# An Antibody Fv Against a Bacterial Monooxygenase

The target is a protein annotated as an antibiotic biosynthesis monooxygenase, from *Labrenzia* sp. VG12. Its binding site comprises a helical stretch and the loop that follows it.

Target sequence: MFAVTVLFQIKEGQMDAFMPLMIDNAQASMRLEPGCRQFDVCCDAARPHDVFLYEIYDDEAAFKAHLQTAHFLSFDAAVADMIREKTVRTYLQVAQ

Starting antibody Fv: VH: EVQLVESGGGLIQPGGSLRLSCVVSGFSLRLFEMSWIRQAPGKGLEWVSVIRVSGTTYYADSVKGRFTISRDSSQNTLYLQMNSLRAEDTAVYYCARLQRRDDAWGQGTLVTVSS VL: DIQMTQSPSPLSASVGDRVTITCQASQDMYGILNWYQQKPGKAPKLLIHDASTLEAGVPSRFSGSGSGTDFTFTISSLQPEDIATYYCQQDGENSYTFGGGTKVEIK

In silico complex, binder last:
């Protein structure tokens, strides 16, 4: 398994536009990508501009395939101006 | 617990209109895509419509232009507005959350379109 | 549009029999195919997702296999409570598709 974490810090006033697009992309990834095992979208009222993703793929190649999907490319383009900062980390070992 | 309860079915003449409702509990409609599925008497399941979390909607060709899916997230209620009804629209209508590991269906509401 | 063909329909078997239902898709599903059970007078229930993964609480006598365009659903030992219609189902980008269904009866 291959894990990916993403922390988005969303621009002031953009969360209401960002979140539905993020959830659509998460659900499309689970629906359309055989290599996507888990895609969680997390938020917390204490950090109202943060969106945290926890993603699990079969392997790194499955994650690279995700980055080439029509639903990801459309999402990425649509939200680009809403994001103040994005931090991505990857993990080669996952214990469950 | 997750529950979906459909209502608004009944007997209607061809060309008429009905609005179906599905009240959900145990989850927020604004976080999940939702579908309507129908089943004509003695027939199989037919997907009718979906509304994505973004509000984007899709329809089966058999109902496109006549049916409208919508939701009111503040009331946790999904709707299906059915216009220009035909005899072939006669079916039990289910609302559903079609999601792996978290699939949920209502018990259905009967729509009968007959002259 | 993806079209799906189920067979057999209908199917009669005895208690304890192995029951096999097939679903053939018009194009490659990449292993993303679901199986539903619908008992008389009840809403459908998801049994298997992604060809072979059982939903929580589903008895182990149910199984699924297949990839590409050809998928199989199996009941290893038919029980009286398994009388139902079984549907394969696929998620598309813009639509969802159910197979025609296979009604399983006890003879």
């Amino acid at each position: 398994m291959f894990a990916v974490t993403v922390l988005f810090q969303i621009k002031e006033g953009q969360m209401d536009a960002f979140m539905p697009l993020m959830i659509d992309n998460a659900q499309a990834s689970m629906r359309l990508e055989p290599g996507c095992r888990q895609f969680d979208v997390c938020c917390d009222a204490a950090r109202p501009h943060d969106v945290f993703l926890y993603e699990i793929y079969d392997d790194e190649a499955a994650f690279k395939a995700h980055l080439q999907t029509a639903h990801f490319l459309s999402f990425d383009a649509a939200v680009a101006d809403m994001i103040r900062e994005k931090t991505v980390r990857t993990y080669l070992q996952v214990a469950q | 617990e997750v529950q979906l309860v459909e209502s608004g079915g009944g007997l209607i003449q061809p060309g008429g209109s009905l609005r179906l409702s599905c009240v959900v509990s145990g989850f927020s409609l604004r976080l999940f895509e939702m579908s309507w599925i129908r089943q004509a008497p003695g027939k199989g399941l037919e997907w009718v419509s979906v509304i994505r979390v973004s509000g984007t909607t899709y329809y089966a060709d058999s109902v496109k232009g006549r049916f409208t899916i919508s939701r009111d997230s503040s009331q946790n209620t999904l709707y299906l507005q059915m216009n220009s009804l035909r005899a072939e629209d006669t079916a039990v209508y289910y609302c559903a959350r079609l999601q792996r590991r978290d699939d949920a269906w209502g018990q259905g509401t009967l729509v009968t379109v007959s002259s | 549009d993806i079209q799906m063909t189920q067979s057999p329909s209908p199917l009669s078997a005895s208690v304890g029999d192995r029951v096999t239902i097939t679903c053939q898709a018009s194009q490659d599903m990449y292993g993303i195919l679901n199986w539903y059970q619908q008992k008389p007078g009840k809403a459908p229930k998801l049994l298997i997702h992604d060809a072979s993964t059982l939903e929580a609480g589903v008895p182990s006598r149910f199984s699924g296999s297949g990839s590409g365009t050809d998928f199989t659903f199996t009941i290893s030992s038919l029980q009286p409570e398994d009388i139902a219609t079984y549907y394969c189902q696929q998620d598309g980008e813009n639509s969802y598709t159910f197979g025609g269904g296979t009604k399983v009866e006890i003879k």

The helix presents target Pro20, Ile23, Asp24, Gln27, Met30, Arg31 and Leu32, and the loop adds Glu33, Pro34 and Cys36. Numbering is sequential along each chain rather than following an antibody convention. All structures and binding effects here are computed and would need testing at the bench. Each mutant is built on, and compared with, the running best, initially the starting design.

## The loops around target Met30 and Arg31

The first mutant combines heavy-chain Arg100→Pro in CDR-H3 with light-chain Gly92→Arg in CDR-L3. Arg100 rests against target Met30 and hydrogen-bonds to its backbone, while Gly92 grazes target Arg31 and Leu32. The pair is predicted to weaken binding greatly and is dropped. No reliable pose emerges, so any explanation is tentative: proline cannot donate hydrogen bonds, and the new arginine may repel target Arg31.

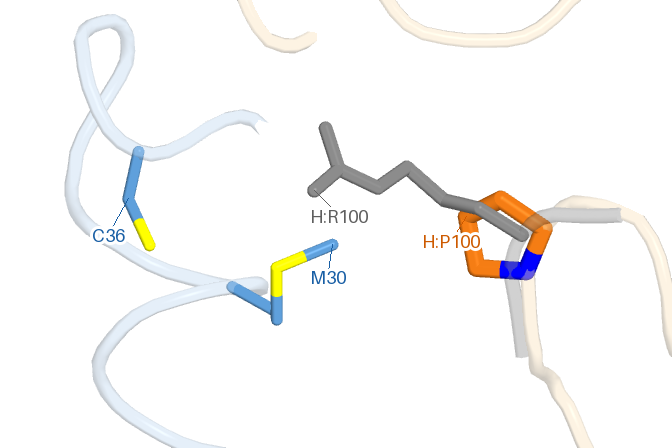
Heavy-chain Arg100→Pro is overlaid on the starting pose near target Met30 and Cys36, with the old side chain gray, the new one orange and target residues blue. These views use one predicted model apiece and draw its polar contacts as dashes; the text follows the consensus of the predictions, so the two can differ.

Heavy-chain Glu33→Val in CDR-H1 comes with heavy-chain Val53→His in CDR-H2. Glu33 forms a salt bridge with target Arg31; Val53 lies against target Pro20 and Ile23, its backbone bonded to Asp24. Predicted affinity decreases sharply, and the starting design stays. This pose is also uncertain, and either the missing salt bridge or the bulky histidine could be responsible.

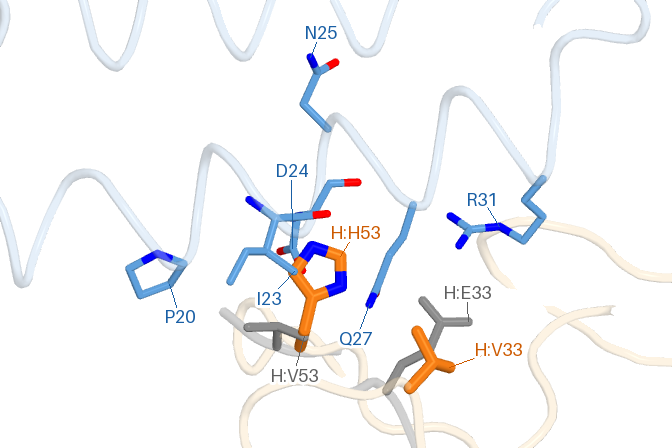
Heavy-chain Glu33→Val and Val53→His are overlaid on the starting pose near target Pro20, Ile23, Asp24, Gln27 and Arg31.

Light-chain Asp91→Pro changes a CDR-L3 residue that touches target Arg31 without forming a salt bridge. This mutant is predicted to bind far better and becomes the running best. Pro91 keeps the contact, while heavy-chain Glu33 gains a backbone hydrogen bond to target Gln27 and heavy-chain Arg100 bonds to the backbone of target Glu33 and Pro34. Proline restricts backbone motion, so it may shape the loop in a way that seats the whole Fv better.

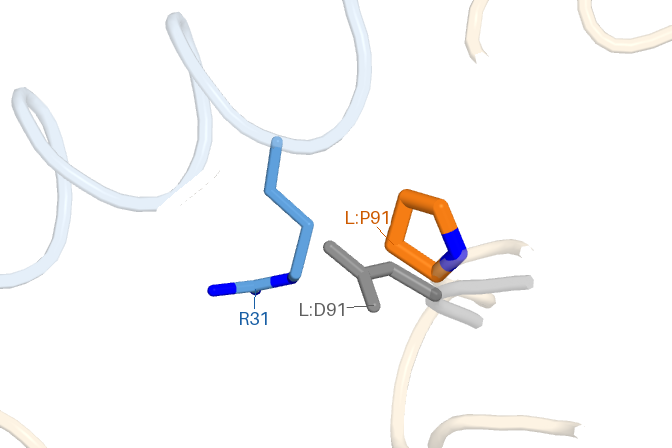
Light-chain Asp91→Pro is shown beside target Arg31.

Heavy-chain Arg101→Lys in CDR-H3 accompanies light-chain Ile32→Leu in CDR-L1. Arg101 hydrogen-bonds to the backbone of target Arg37, and Ile32 touches target Pro34. Together they are predicted to improve binding, and both are carried forward. Lys101 makes no persistent contact, whereas light-chain Leu32 reaches target Leu32 as well as Pro34. A better nonpolar fit is plausible, but neither mutation can be credited alone.

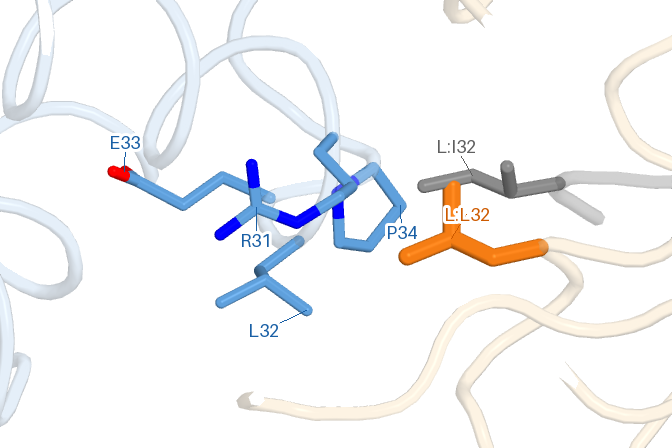
Light-chain Ile32→Leu is shown with target Arg31, Leu32, Glu33 and Pro34.

## The heavy chain between target Asp24 and Arg31

Heavy-chain Arg52→Leu replaces a CDR-H2 residue that lies against target Asp24, close to the like charge of target Arg31. Predicted affinity decreases, so the mutation is set aside. Leu52 still touches Asp24, and light-chain Gly92 gains a backbone hydrogen bond to Arg31. The contacts do not explain the loss; perhaps Arg52 helps balance the negative charges of target Asp24 and heavy-chain Glu33.

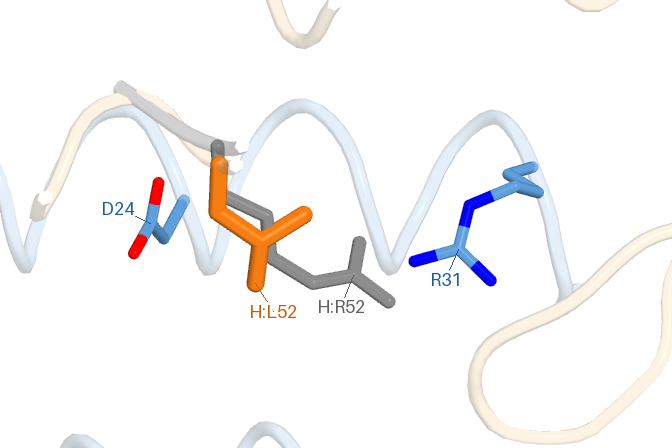
Heavy-chain Arg52→Leu is shown with target Asp24 and Arg31.

Heavy-chain Arg52→Lys puts a different positive side chain between the same target residues. It is predicted to impair binding, and Arg52 stays. Lysine retains both the Asp24 contact and the proximity to Arg31, suggesting that arginine's shape matters here as well as its charge.

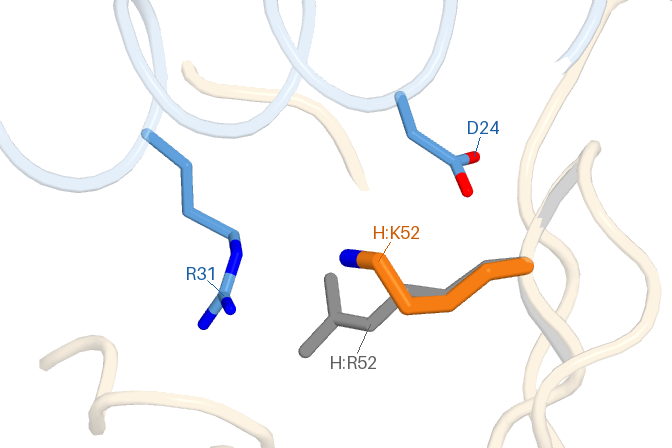
Heavy-chain Arg52→Lys is shown with target Asp24 and Arg31.

Next, heavy-chain Arg52→Leu is paired with heavy-chain Glu33→Met. Arg52 touches target Asp24, while Glu33 has its salt bridge to target Arg31 and its backbone bond to Gln27. The combination is predicted to strengthen binding and becomes the running best. Met33 keeps the Gln27 bond and lies along Arg31, and Leu52 touches Asp24. In the light chain, Gly92 and Ser95 gain backbone bonds to Arg31, and Pro91 shifts to target Leu32.

Since Leu52 alone is unfavorable, Met33 makes the difference in this background. Removing both charges may avoid leaving a glutamate poorly compensated, while methionine can cover the hydrocarbon portion of Arg31.

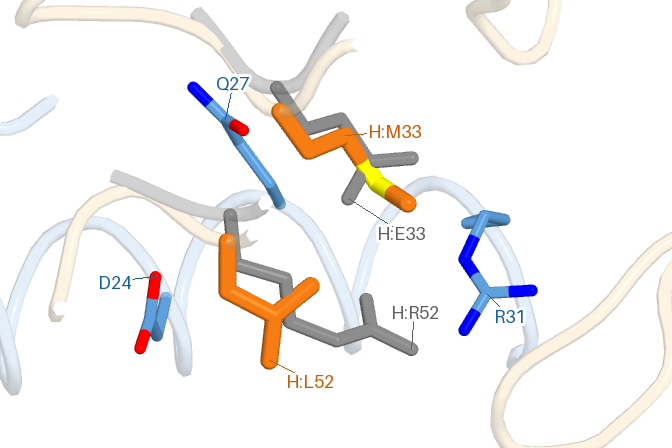
Heavy-chain Glu33→Met and Arg52→Leu are shown with target Asp24, Gln27 and Arg31.

## Along the helix and at its end

Heavy-chain Val53→Ala is combined with light-chain Tyr96→Trp in CDR-L3. Val53 covers target Pro20 and Ile23, and Tyr96 flanks target Arg31. The mutant is predicted to bind much worse and is discarded. Ala53 keeps Ile23 and the backbone bond to Asp24 but loses Pro20. Trp96 still touches Arg31, although the bond from light-chain Ser95 disappears. One side chain may be too small, the other too large, or both.

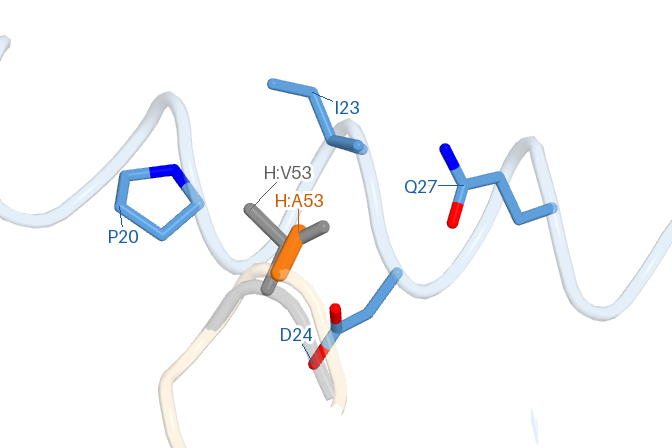
Heavy-chain Val53→Ala is shown with target Pro20, Ile23, Asp24 and Gln27.

Light-chain Tyr30→Thr in CDR-L1 and Pro91→Asp alter residues touching target Pro34 and Leu32, respectively. Predicted affinity decreases, and neither is kept. Thr30 only brushes target Leu32, Asp91 meets Arg31, and heavy-chain Arg100 loses its bonds to the backbone of target Glu33 and Pro34. Those bonds arrived with Pro91, which implicates the reversal, though Thr30 may contribute.

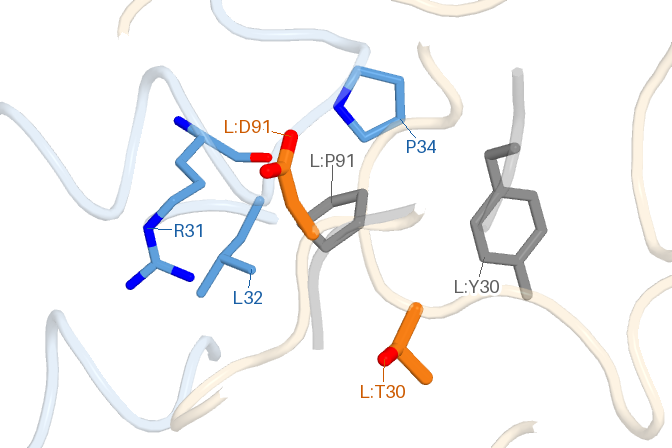
Light-chain Tyr30→Thr and Pro91→Asp are shown with target Arg31, Leu32 and Pro34.

Heavy-chain Leu31→Ile in CDR-H1 joins heavy-chain Val53→Pro. The backbones of the old residues hydrogen-bond to target Gln27 and Asp24, respectively, and Val53 also covers Pro20 and Ile23. The pair is predicted to impair binding severely and is dropped. Both new side chains touch Ile23, but both backbone bonds vanish, along with the Pro20 contact and the bond between heavy-chain Met33 and Gln27. Proline lacks an amide hydrogen, and branched isoleucine may distort its loop.

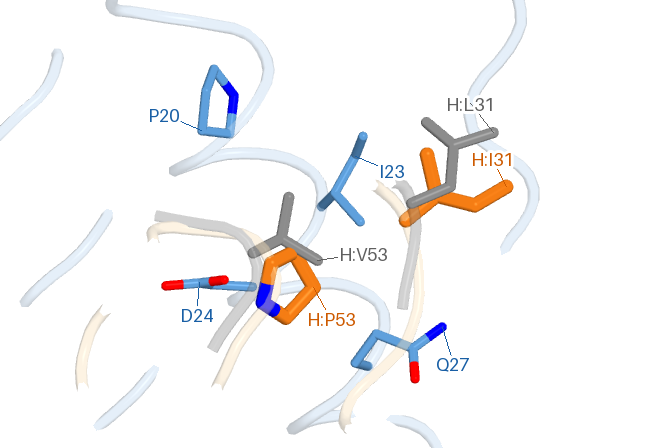
Heavy-chain Leu31→Ile and Val53→Pro are shown with target Pro20, Ile23, Asp24 and Gln27.

Light-chain Pro91→Arg and Gly92→Ala change neighbors that respectively touch target Leu32 and hydrogen-bond through the backbone to target Arg31. A large decrease in affinity is predicted, leaving the running best unchanged. Light-chain Arg91 and Asn94 form new bonds to Arg31, but those from positions 92 and 95 are lost. The loop may depend on the distinctive backbone geometry of proline and glycine.

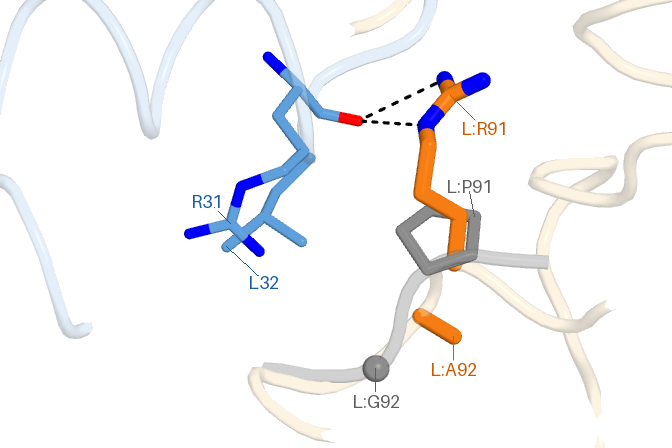
Light-chain Pro91→Arg and Gly92→Ala are shown with target Arg31 and Leu32.

Heavy-chain Leu31→Met comes with heavy-chain Ser54→Thr in CDR-H2. Leu31 makes its backbone bond to target Gln27; Ser54 touches target Pro20 and bonds to Asp24 through both backbone and side chain. These mutations are predicted to weaken binding and are not retained. The bonds survive, Met31 adds target Ile23, and Thr54 adds Leu21, but heavy-chain Leu52 loses Asp24. The extra bulk may nudge the loops out of place.

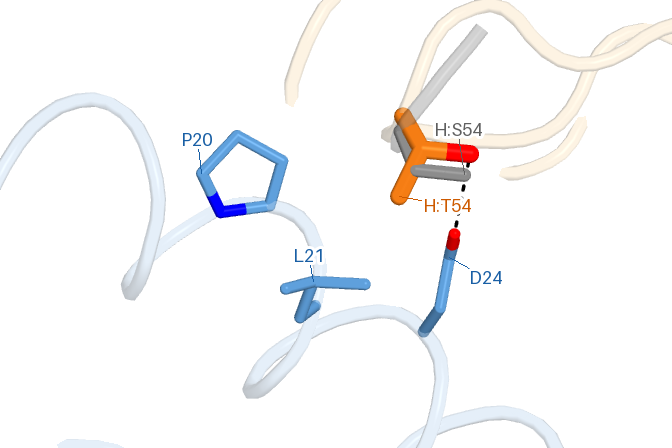
Heavy-chain Ser54→Thr is shown with target Pro20, Leu21 and Asp24.

## Around target Pro34 and the neighboring helix

Light-chain Tyr30→Ser removes an aromatic ring that rests on target Pro34. Predicted affinity is essentially unchanged, and Tyr30 stays. Serine still reaches Pro34, so the ring appears dispensable.

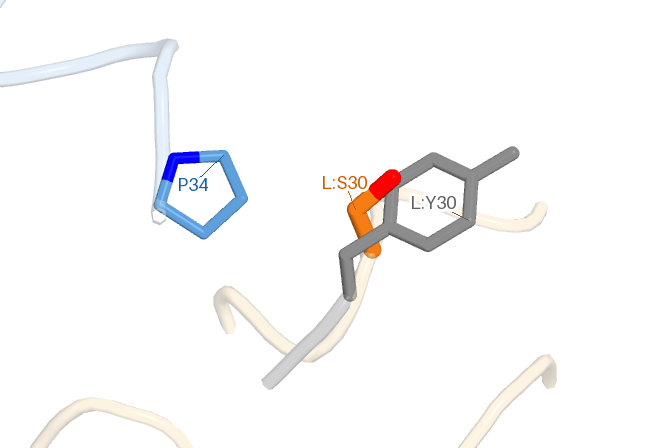
Light-chain Tyr30→Ser is shown beside target Pro34.

Light-chain Leu32→Phe enlarges the side chain facing target Leu32 and Pro34. It is predicted to bind far worse and is rejected. Phenylalanine additionally touches target Arg31 and Glu33, but light-chain Ser95 loses its bond to Arg31. The rigid ring probably crowds this corner.

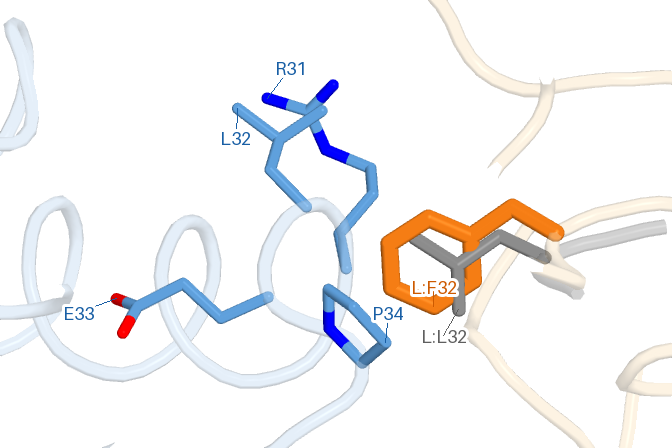
Light-chain Leu32→Phe is shown with target Arg31, Leu32, Glu33 and Pro34.

Heavy-chain Arg100→Trp is paired with light-chain Tyr96→Trp. Arg100 now bonds to the backbone of target Met30, Glu33, Pro34 and Cys36, while Tyr96 flanks target Arg31. Predicted affinity decreases steeply, and both are discarded. Trp100 touches Met30 and Arg31 but makes none of those bonds; Trp96 stays against Arg31. Tryptophan probably cannot replace arginine as a donor to clustered carbonyls, although Trp96 may share the blame.

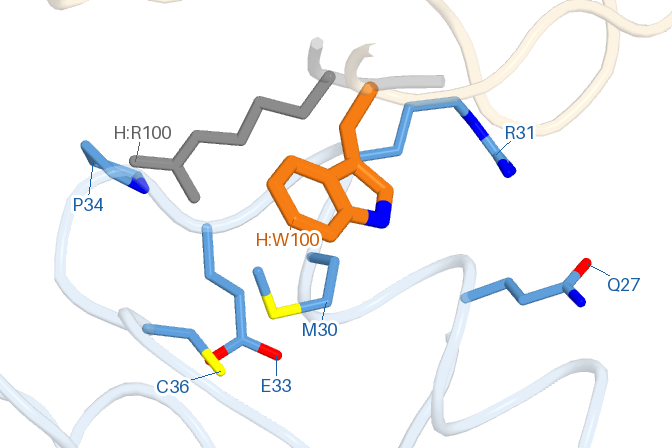
Heavy-chain Arg100→Trp is shown with target Gln27, Met30, Arg31, Glu33, Pro34 and Cys36.

Light-chain Tyr30→Gly and Leu32→Ile alter residues that both touch target Pro34, with the leucine also meeting target Leu32. The mutant is predicted to bind about equally well, so the running best stands. Gly30 scarcely reaches Pro34, while Ile32 contacts target Leu32, Glu33 and Pro34. Either aliphatic isomer seems workable here, which cautions against crediting leucine for the earlier gain.

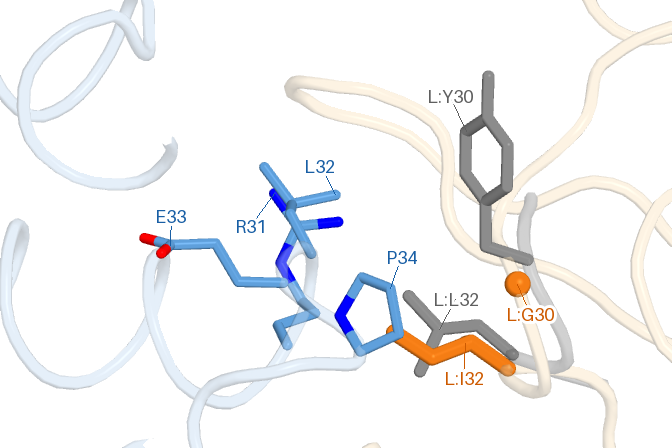
Light-chain Tyr30→Gly and Leu32→Ile are shown with target Arg31, Leu32, Glu33 and Pro34.

Heavy-chain Leu31→Met is combined with light-chain Met29→Ile in CDR-L1. Leu31 bonds through its backbone to target Gln27, and Met29 grazes target Leu32. The pair is predicted to impair binding and is dropped. Met31 keeps the bond and adds target Ile23, Ile29 has no lasting contact, and light-chain Ser95 loses its bond to Arg31. Both Met31 mutants fare worse, which casts suspicion on that mutation without isolating it.

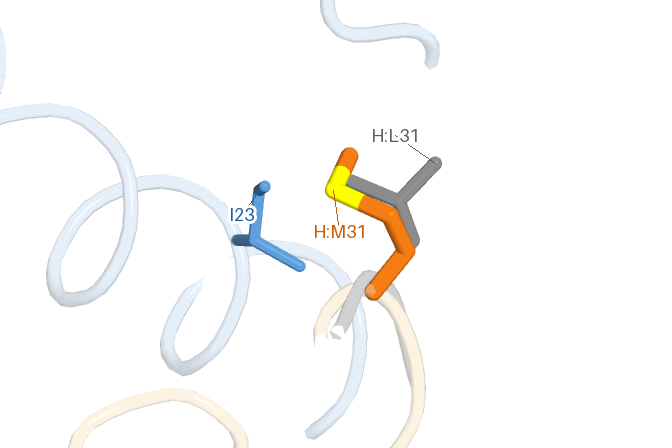
Heavy-chain Leu31→Met is shown beside target Ile23.

## What the target asks of a binder

The overall best carries heavy-chain Glu33→Met, Arg52→Leu and Arg101→Lys, with light-chain Ile32→Leu and Asp91→Pro. It is predicted to bind far better than the starting design, with a confidently modelled interface.

Final Fv: VH: EVQLVESGGGLIQPGGSLRLSCVVSGFSLRLFMMSWIRQAPGKGLEWVSVILVSGTTYYADSVKGRFTISRDSSQNTLYLQMNSLRAEDTAVYYCARLQRKDDAWGQGTLVTVSS VL: DIQMTQSPSPLSASVGDRVTITCQASQDMYGLLNWYQQKPGKAPKLLIHDASTLEAGVPSRFSGSGSGTDFTFTISSLQPEDIATYYCQQPGENSYTFGGGTKVEIK

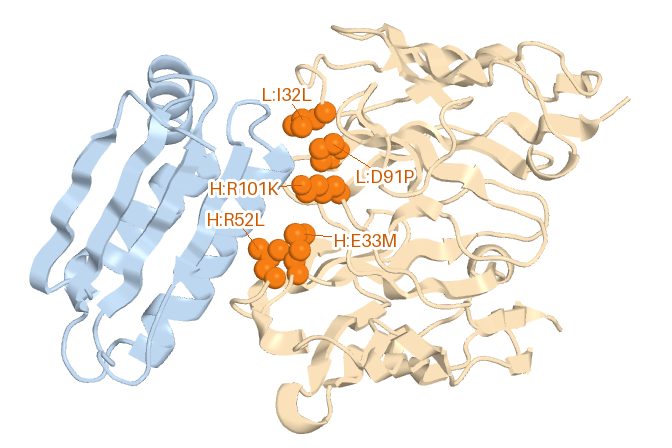
The final complex shows the target in pale blue, the binder in pale orange and the side chains that differ from the start as orange spheres.

Along the helix, the predictions favor keeping heavy-chain Leu31, Val53 and Ser54, which combine backbone bonds to target Gln27 and Asp24 with compact coverage of Pro20 and Ile23. At the helix end, they favor heavy-chain Arg100 as a hydrogen-bond donor to the target backbone.

Around target Arg31, they favor uncharged partners over the original salt bridge: heavy-chain Met33 together with Leu52, light-chain Tyr96, and backbone bonds from light-chain Gly92, Glu93 and Ser95. Light-chain Pro91 gives the clearest single predicted gain. Facing target Leu32 and Pro34, light-chain position 32 suits a medium aliphatic side chain, while position 30 tolerates small ones.

The predictions argue against phenylalanine at light-chain position 32 and against changing heavy-chain Arg52 while its neighbor Glu33 remains. With less certainty, because these mutations come in pairs, they also disfavor tryptophan at light-chain position 96, arginine at light-chain positions 91 and 92, and replacing heavy-chain Val53 or Arg100. Added contact seldom appears to pay here when it costs backbone hydrogen bonds.